The target was a bacterial VWA domain-containing protein.

Target sequence: MGENLEKKSRILVILSDGWEKGDVEMLKKQMIIFKKGFKKIIWLNPNLKYDNYEPLCMGMAAAMPYIDYFLPCHNLKNLEAFIEIIKKI

Starting antibody Fv, numbered sequentially along each chain (H: marks heavy-chain residues, L: light-chain residues, and target residues are unprefixed): VH: QVQLVQSGSEVKKPGASVKVSCKASGYIFDFSNISWVRQAPGQGLEWMGWILPATSESKYGNNLQGRVTVTTDTSTATAYMEVRSLTSDDTAVYYCARMGFGPEQDRFGVWGQGTLVTVSS VL: DVVMTQSPLSLPVTLGQPASISCRSSQSLLFFGIFNPLNWFQQRPGQSPRRLIYKASNRSSGVPDRFSGSGSGTTFTLKISRVEAEDVGIYYCMQNLRLRYTFGQGTKVEIK

Modelled complex:
Amino acid sequence: MGENLEKKSRILVILSDGWEKGDVEMLKKQMIIFKKGFKKIIWLNPNLKYDNYEPLCMGMAAAMPYIDYFLPCHNLKNLEAFIEIIKKI
Amino acid sequence: QVQLVQSGSEVKKPGASVKVSCKASGYIFDFSNISWVRQAPGQGLEWMGWILPATSESKYGNNLQGRVTVTTDTSTATAYMEVRSLTSDDTAVYYCARMGFGPEQDRFGVWGQGTLVTVSS
Amino acid sequence: DVVMTQSPLSLPVTLGQPASISCRSSQSLLFFGIFNPLNWFQQRPGQSPRRLIYKASNRSSGVPDRFSGSGSGTTFTLKISRVEAEDVGIYYCMQNLRLRYTFGQGTKVEIK
Repeated sequence: MGENLEKKSRILVILSDGWEKGDVEMLKKQMIIFKKGFKKIIWLNPNLKYDNYEPLCMGMAAAMPYIDYFLPCHNLKNLEAFIEIIKKI
Repeated sequence: QVQLVQSGSEVKKPGASVKVSCKASGYIFDFSNISWVRQAPGQGLEWMGWILPATSESKYGNNLQGRVTVTTDTSTATAYMEVRSLTSDDTAVYYCARMGFGPEQDRFGVWGQGTLVTVSS
Repeated sequence: DVVMTQSPLSLPVTLGQPASISCRSSQSLLFFGIFNPLNWFQQRPGQSPRRLIYKASNRSSGVPDRFSGSGSGTTFTLKISRVEAEDVGIYYCMQNLRLRYTFGQGTKVEIK
């Protein structure tokens, strides 16, 4: 049962504002798999403008240990600039 | 290694402005918040504000909000804090620091060396 | 704002003996039942602050294991198991859950 280690060169970008209704244990299990398969995980939250962690839910808090960058997305300068920053990873 | 290196000390007269720089290295500057903290002589630490370079979004924490501006230049990985209309009460050491939280911030919570700003009448 | 209150504010200690500093927050820092964004900093005389502990109990890289943090919710403790001369300085707790981030008043640790 071999994982493809070449996938460790890829970056996962998740665009989501929450996981309030989802199965928190399923999310955690999926994040563990993602952590093995990707070099970095970026979580973009379109509603993250109040505090570093607001509006968060239990699912996002449980996923936090597996995320490398947790960012708002509505104020990003532009998509091309964001992609150029990701290349620095 | 992650480092924050600040500009040198400054002596200013009341009413002047000061702009302190903080050069970051060893991490992705754009994606990590930078905070500014000051410490008046013999006093505790006071959080002044925060900026996320990727968005230029900033927040301010003390009663200096009308006089303090934080900015960044992502091309040089440098953060700045400007304090306008200085008074003798603004004499302090000013620090930049990585103080947000999340896995990357938790691994590299570092402070700059500090910049003494002296305002003398 | 979340008010952080330290006790004691002055802590004379004997070399080789344990020391304990308390920090209390005006609101719970327990984030969704999972972790507490509570930090401890050490500021030696004439130096910039140095982070010792993050998320209440995690020791930063390079921090000696004689330093430990504990607590949850509103009450937190920093312990030094055996005080050394280099531990003289001012210790601050800080919460980074809510903007604006806030510090305790500081605890001055000095050798008797």

All structures and binding effects described here were computed rather than measured.

## Design 1: L:Arg98

When asparagine in place of L:Arg98 was modeled, the complex was destabilized. This CDR-L3 arginine had formed a salt bridge with Glu54 in a target loop, and the variant could not be placed reliably. Shorter and uncharged, asparagine presumably could not replace that pairing. The starting sequence remained the working design.

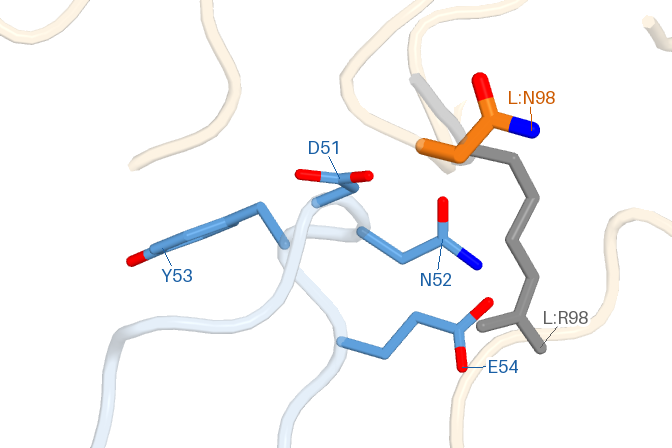
Asparagine (orange) in place of L:Arg98 (gray), with target residues Asp51 to Glu54 in blue. Only one of the repeated predictions is pictured each time, with dashes for its possible hydrogen bonds; only those that persist from model to model count as bonds in the text.

## Design 2: H:Pro103

Tryptophan in place of H:Pro103 reduced predicted binding. The CDR-H3 proline had rested against Met64, Pro65 and Ile67, whereas no dependable binding mode emerged with tryptophan. Its broad, rigid ring may have been hard to accommodate, and it was not retained.

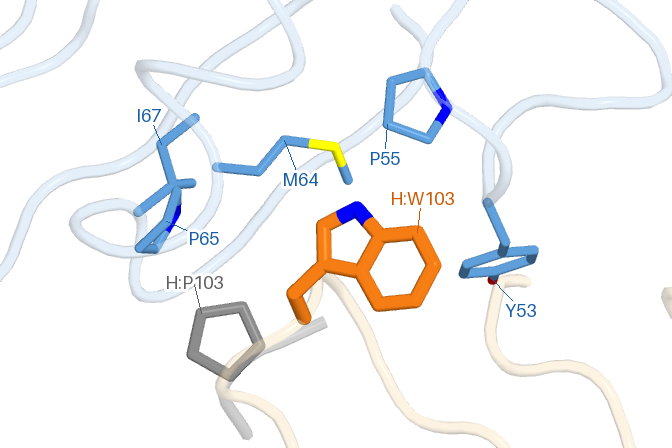
Tryptophan in place of H:Pro103, with Met64, Pro65 and Ile67.

## Design 3: H:Asn33, H:Pro103 and L:Phe35

A variant with tyrosine in place of H:Asn33, lysine in place of H:Pro103 and tyrosine in place of L:Phe35 was predicted to outperform the working design. H:Lys103 formed a salt bridge with Asp68, despite the nearby positive charge of Lys35, and a backbone hydrogen bond with Ile67. Unlike proline, lysine has a backbone NH to donate. H:Tyr33 only grazed Pro72, and L:Tyr35 made no lasting contact.

The antibody also shifted, bringing H:Ala54 and H:Thr55 against Phe82 and breaking the salt bridge between H:Asp30 and Lys88. Lysine offered the clearest explanation, although its effect was not isolated. All three substitutions were carried forward.

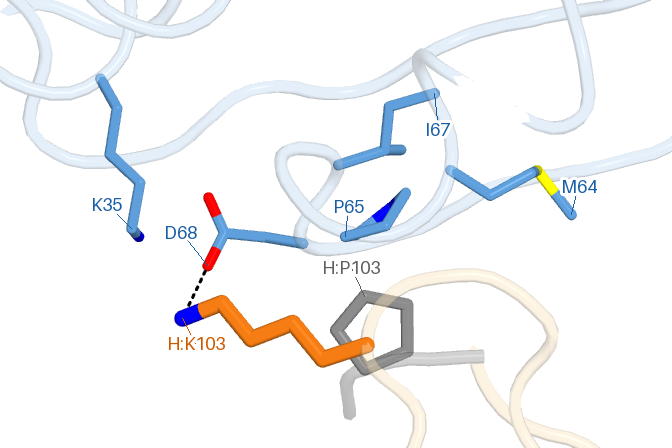
Lysine in place of H:Pro103, with Lys35, Ile67 and Asp68.

## Design 4: H:Phe101

With methionine in place of H:Phe101, predicted affinity stayed about level. Both CDR-H3 side chains lay against Tyr53 and Phe70, suggesting that a flexible hydrophobic chain could stand in for the ring in this setting. Phenylalanine was kept.

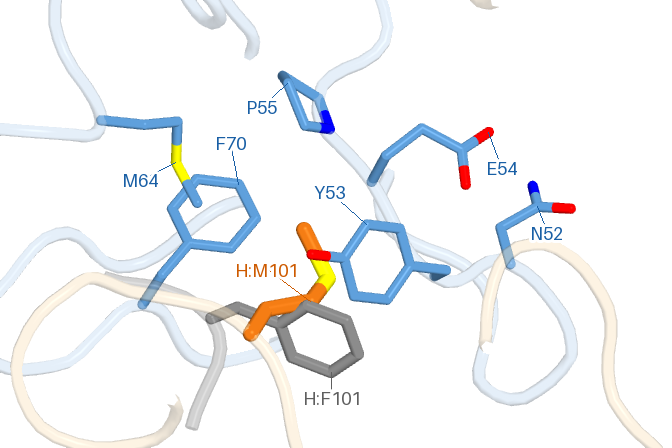
Methionine in place of H:Phe101, with Tyr53 and Phe70.

## Design 5: H:Asp30, H:Ser32 and L:Tyr35

Tyrosine in place of H:Asp30, arginine in place of H:Ser32 and phenylalanine in place of L:Tyr35 together were a large loss for predicted binding. In CDR-H1, the aspartate had contacted Ile85 and the serine had brushed Tyr69. The variant had no reliable placement. Enlarging both residues may have crowded this surface, but the light-chain reversion could also have contributed. None was adopted.

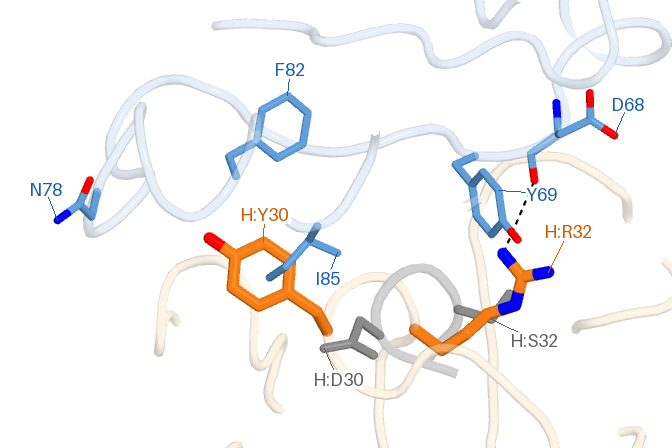
Tyrosine in place of H:Asp30 and arginine in place of H:Ser32, with Tyr69, Phe82 and Ile85.

## Design 6: H:Lys103

Arginine was placed at the position of H:Lys103, and predicted affinity was maintained. It preserved the Asp68 salt bridge and the Ile67 backbone bond and also lay along Pro65 and Tyr66, while L:Phe32 lost contact with Pro55. Either long, positive side chain apparently served, and lysine stayed.

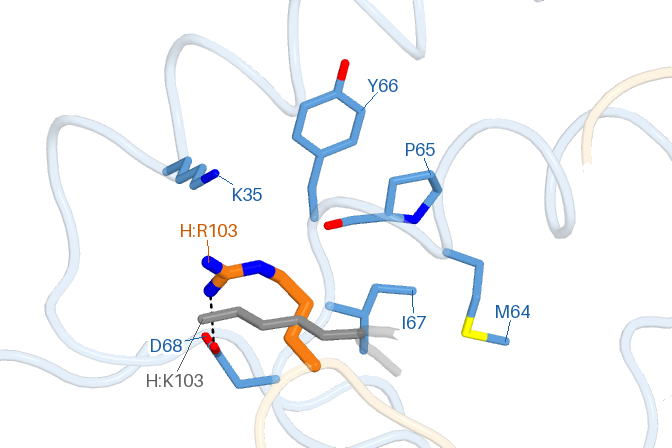
Arginine in place of H:Lys103, with Lys35 and Pro65 to Asp68.

## Design 7: H:Gly102 and H:Lys103

When serine in place of H:Gly102 and proline in place of H:Lys103 were modeled, the complex was strongly destabilized. No trustworthy arrangement was found. Proline could supply neither lysine's charge nor its backbone NH, and serine added a side chain where glycine had skimmed Met64, Ile67 and Phe70. Since the starting design had accommodated proline, serine may have shared responsibility. Both were discarded.

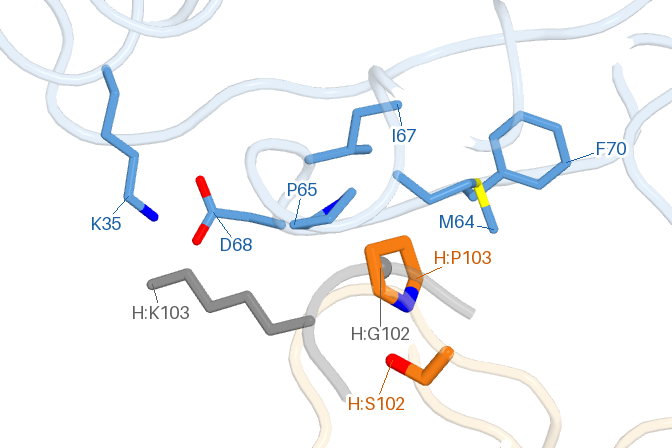
Serine in place of H:Gly102 and proline in place of H:Lys103, with Met64, Ile67, Asp68 and Phe70.

## Design 8: H:Phe31 and H:Glu104

Leucine in place of both H:Phe31 and H:Glu104 boosted predicted binding. H:Leu31 gave up the ring's contacts with Ile42 and Ile86 but kept Tyr69, Leu71, Phe82 and Ile85, a largely hydrophobic patch spanning a strand and a helix. H:Leu104 lightly met Tyr53, where glutamate had lacked a steady partner, and L:Phe31 gained Leu56. Removing an unpaired charge may have helped, though the two effects could not be separated. Both leucines entered the working design.

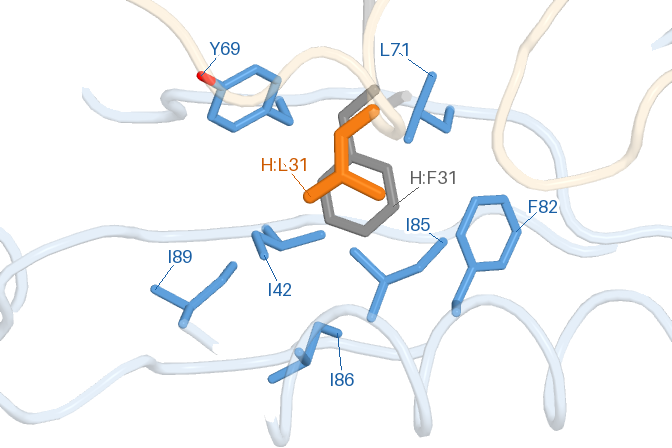
Leucine in place of H:Phe31, with Tyr69, Leu71, Phe82 and Ile85.

## Design 9: H:Phe101

In this background, the variant with methionine in place of H:Phe101 was predicted to perform far worse than the working design. Phenylalanine now sat among Leu48, Tyr50, Tyr53 and Pro72, whereas methionine reached only Phe70. The previously neutral exchange thus seemed to depend on how the surrounding loop was seated. Phenylalanine again remained.

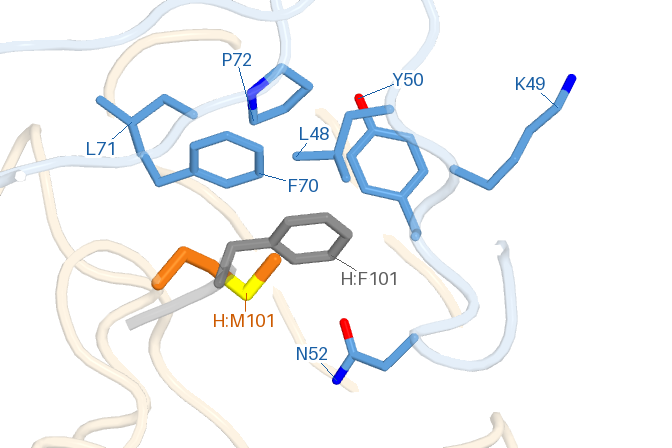
Methionine in place of H:Phe101, with Leu48, Tyr50, Phe70 and Pro72.

## Design 10: H:Leu31

With asparagine in place of H:Leu31, predicted affinity fell sharply. Leucine had nestled against Tyr69, Leu71, Phe82 and Ile85, and the variant's position was uncertain. Because the two residues are similar in size, the likely cause was a polar amide facing a hydrophobic patch. Leucine was retained.

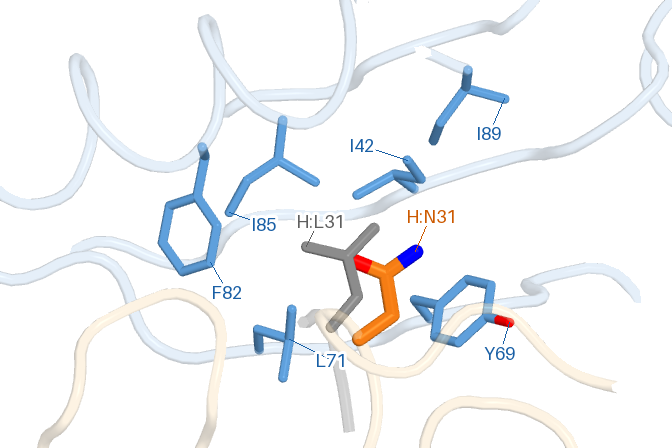
Asparagine in place of H:Leu31, overlaid on the earlier pose, with Tyr69, Leu71, Phe82 and Ile85.

## Design 11: H:Met99

Alanine in place of H:Met99 was a gain for predicted binding. Neither residue made steady contact with the target. Further along CDR-H3, however, H:Lys103 gained backbone hydrogen bonds with Ile67 and Asp68, and H:Leu104 reached Lys40. A smaller residue at the loop's base probably let it settle differently. Alanine joined the working design.

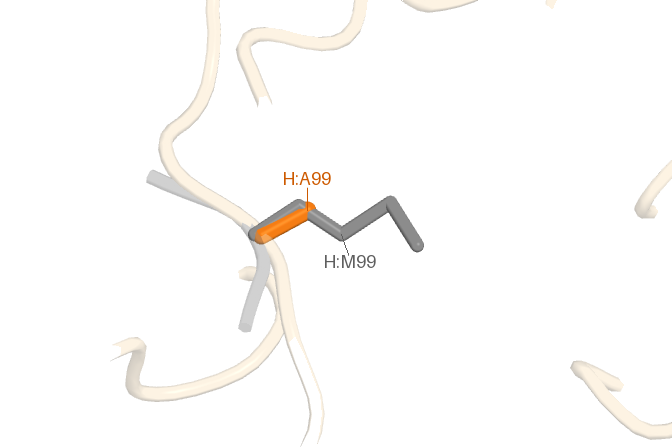
Alanine in place of H:Met99, with no target residue close enough to be drawn.

## Design 12: H:Lys103, L:Phe32 and L:Asn96

The next design had threonine in place of H:Lys103, valine in place of L:Phe32 and isoleucine in place of L:Asn96, and predicted affinity worsened. Threonine contacted only Pro65, without lysine's backbone bonds to Ile67 and Asp68. Valine met Ala61 instead of Leu56 and Cys57, and isoleucine lost a faint contact with Glu54. H:Gln105 also lost its hydrogen bond to the Phe70 backbone. Any of these losses might have mattered, and none of the substitutions was kept.

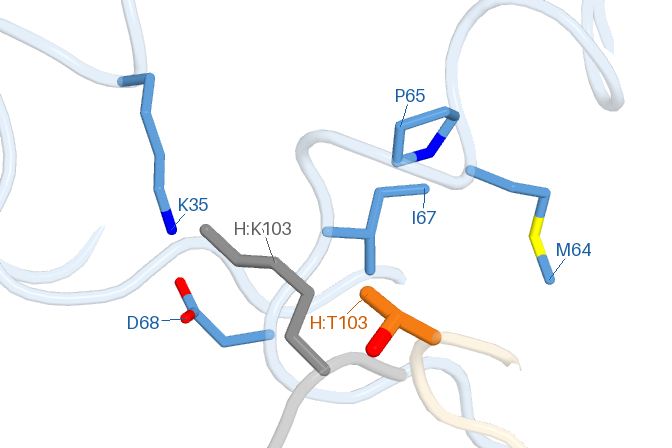
Threonine in place of H:Lys103, with Pro65, Ile67 and Asp68.

## Design 13: H:Leu31 and L:Tyr35

When tyrosine in place of H:Leu31 and tryptophan in place of L:Tyr35 were modeled, the complex was markedly destabilized. It could not be positioned with any certainty. Phenylalanine had been accommodated at H:31, so tyrosine's hydroxyl was a likelier problem than its ring. Tryptophan may also have been too bulky where L:Tyr35 had skirted Pro55 and Ala61. The working design was unchanged.

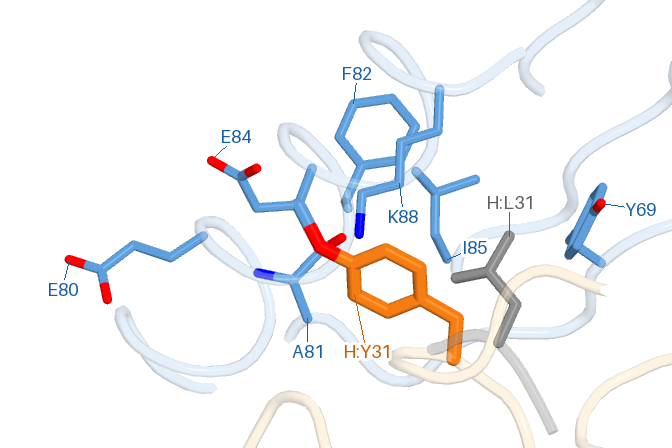
Tyrosine in place of H:Leu31, with Tyr69, Phe82 and Ile85.

## Design 14: H:Asp30, H:Trp50 and H:Phe101

Glycine in place of H:Asp30, phenylalanine in place of H:Trp50 and methionine in place of H:Phe101 together boosted predicted binding. Glycine retained only slight contact with Ile85. In CDR-H2, H:Phe50 met Tyr50 and Asp51, where tryptophan had had no steady partner.

H:Phe101 had contacted Tyr53, Glu54 and Phe70. Methionine lay among Asp51, Asn52, Tyr53, Leu56, Met64 and Phe70, and its backbone hydrogen-bonded to Asp51. Having been neutral or harmful alone, it probably owed this fit to the accompanying substitutions or to the earlier H:Ala99. All three were carried forward.

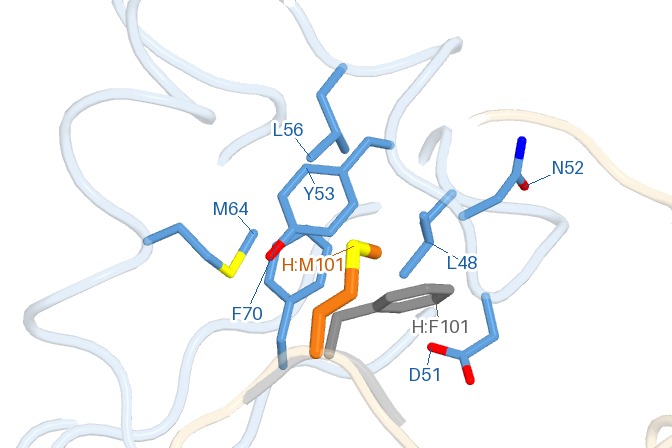
Methionine in place of H:Phe101, with Asp51, Tyr53, Leu56, Met64 and Phe70.

## Design 15: H:Gln105

The variant with phenylalanine in place of H:Gln105 was predicted to perform far worse than the working design. Glutamine had lain along Tyr69 and Phe70 and hydrogen-bonded to the Phe70 backbone. The ring, unable to form that bond, met Tyr53 instead. Despite some new contacts elsewhere, H:Lys103 lost its Ile67 bond and H:Met101 lost Met64, suggesting that glutamine helped hold CDR-H3 in position. It was retained.

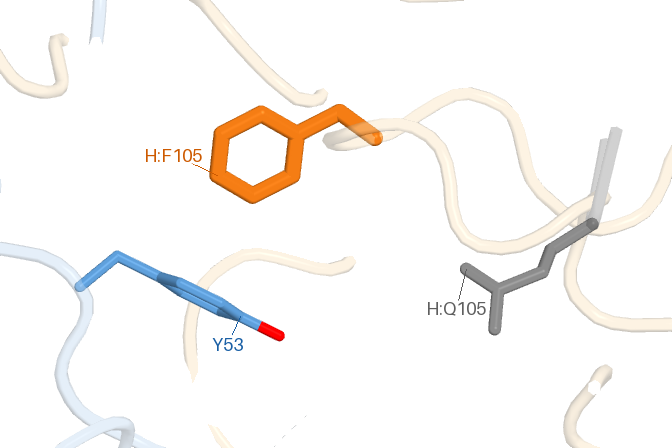
Phenylalanine in place of H:Gln105, with Tyr53 and the earlier binder overlaid on the new pose.

## Design 16: H:Gly100

With valine in place of H:Gly100, predicted affinity fell. Valine contacted Tyr69 but lacked glycine's backbone hydrogen bond to Asp51. Although H:Met101 gained a backbone bond with Phe70, H:Lys103 and H:Leu104 lost theirs with Asp68. The branched side chain probably disfavored a loop conformation open to glycine, which was kept.

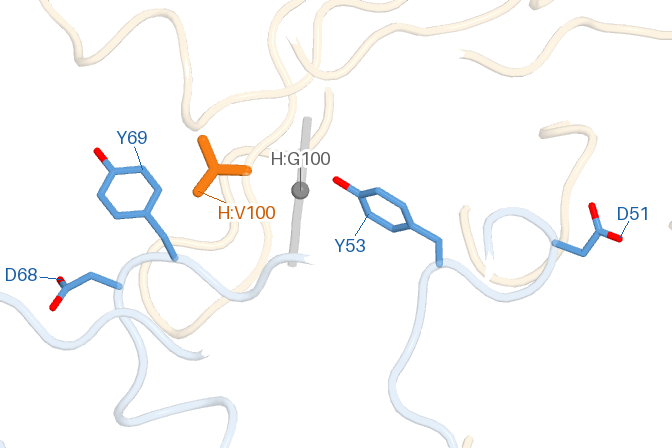
Valine in place of H:Gly100, with Asp51, Asp68 and Tyr69.

## Final design and the target's preferences

Design 14 was the best overall and was predicted to bind far better than the starting antibody, with a confidently modeled interface. It carried H:Gly30, H:Leu31, H:Tyr33, H:Phe50, H:Ala99, H:Met101, H:Lys103, H:Leu104 and L:Tyr35.

Final sequence: VH: QVQLVQSGSEVKKPGASVKVSCKASGYIFGLSYISWVRQAPGQGLEWMGFILPATSESKYGNNLQGRVTVTTDTSTATAYMEVRSLTSDDTAVYYCARAGMGKLQDRFGVWGQGTLVTVSS VL: DVVMTQSPLSLPVTLGQPASISCRSSQSLLFFGIYNPLNWFQQRPGQSPRRLIYKASNRSSGVPDRFSGSGSGTTFTLKISRVEAEDVGIYYCMQNLRLRYTFGQGTKVEIK

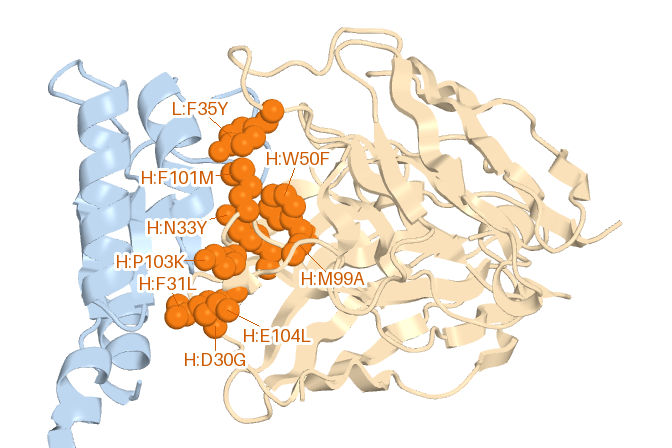
The final complex, with the target in pale blue, the binder in pale orange and side chains that differ from the start as orange spheres.

The predictions favored a CDR-H3 that was hydrogen-bonded to the target backbone from Ile67 to Phe70. This went with alanine at H:99, glycine at H:100, lysine or arginine at H:103 near Asp68, and glutamine at H:105. A hydrophobic residue suited H:101 near Tyr53 and Phe70, with the choice between methionine and phenylalanine depending on its surroundings.

On either side, the models favored a nonpolar residue such as leucine at H:31 against Tyr69, Phe82 and Ile85, and arginine at L:98 opposite Glu54. They disfavored polar side chains at H:31, bulky rings at H:103 or H:105, and substitutions that traded the hydrogen bonds of CDR-H3 for additional hydrophobic contact.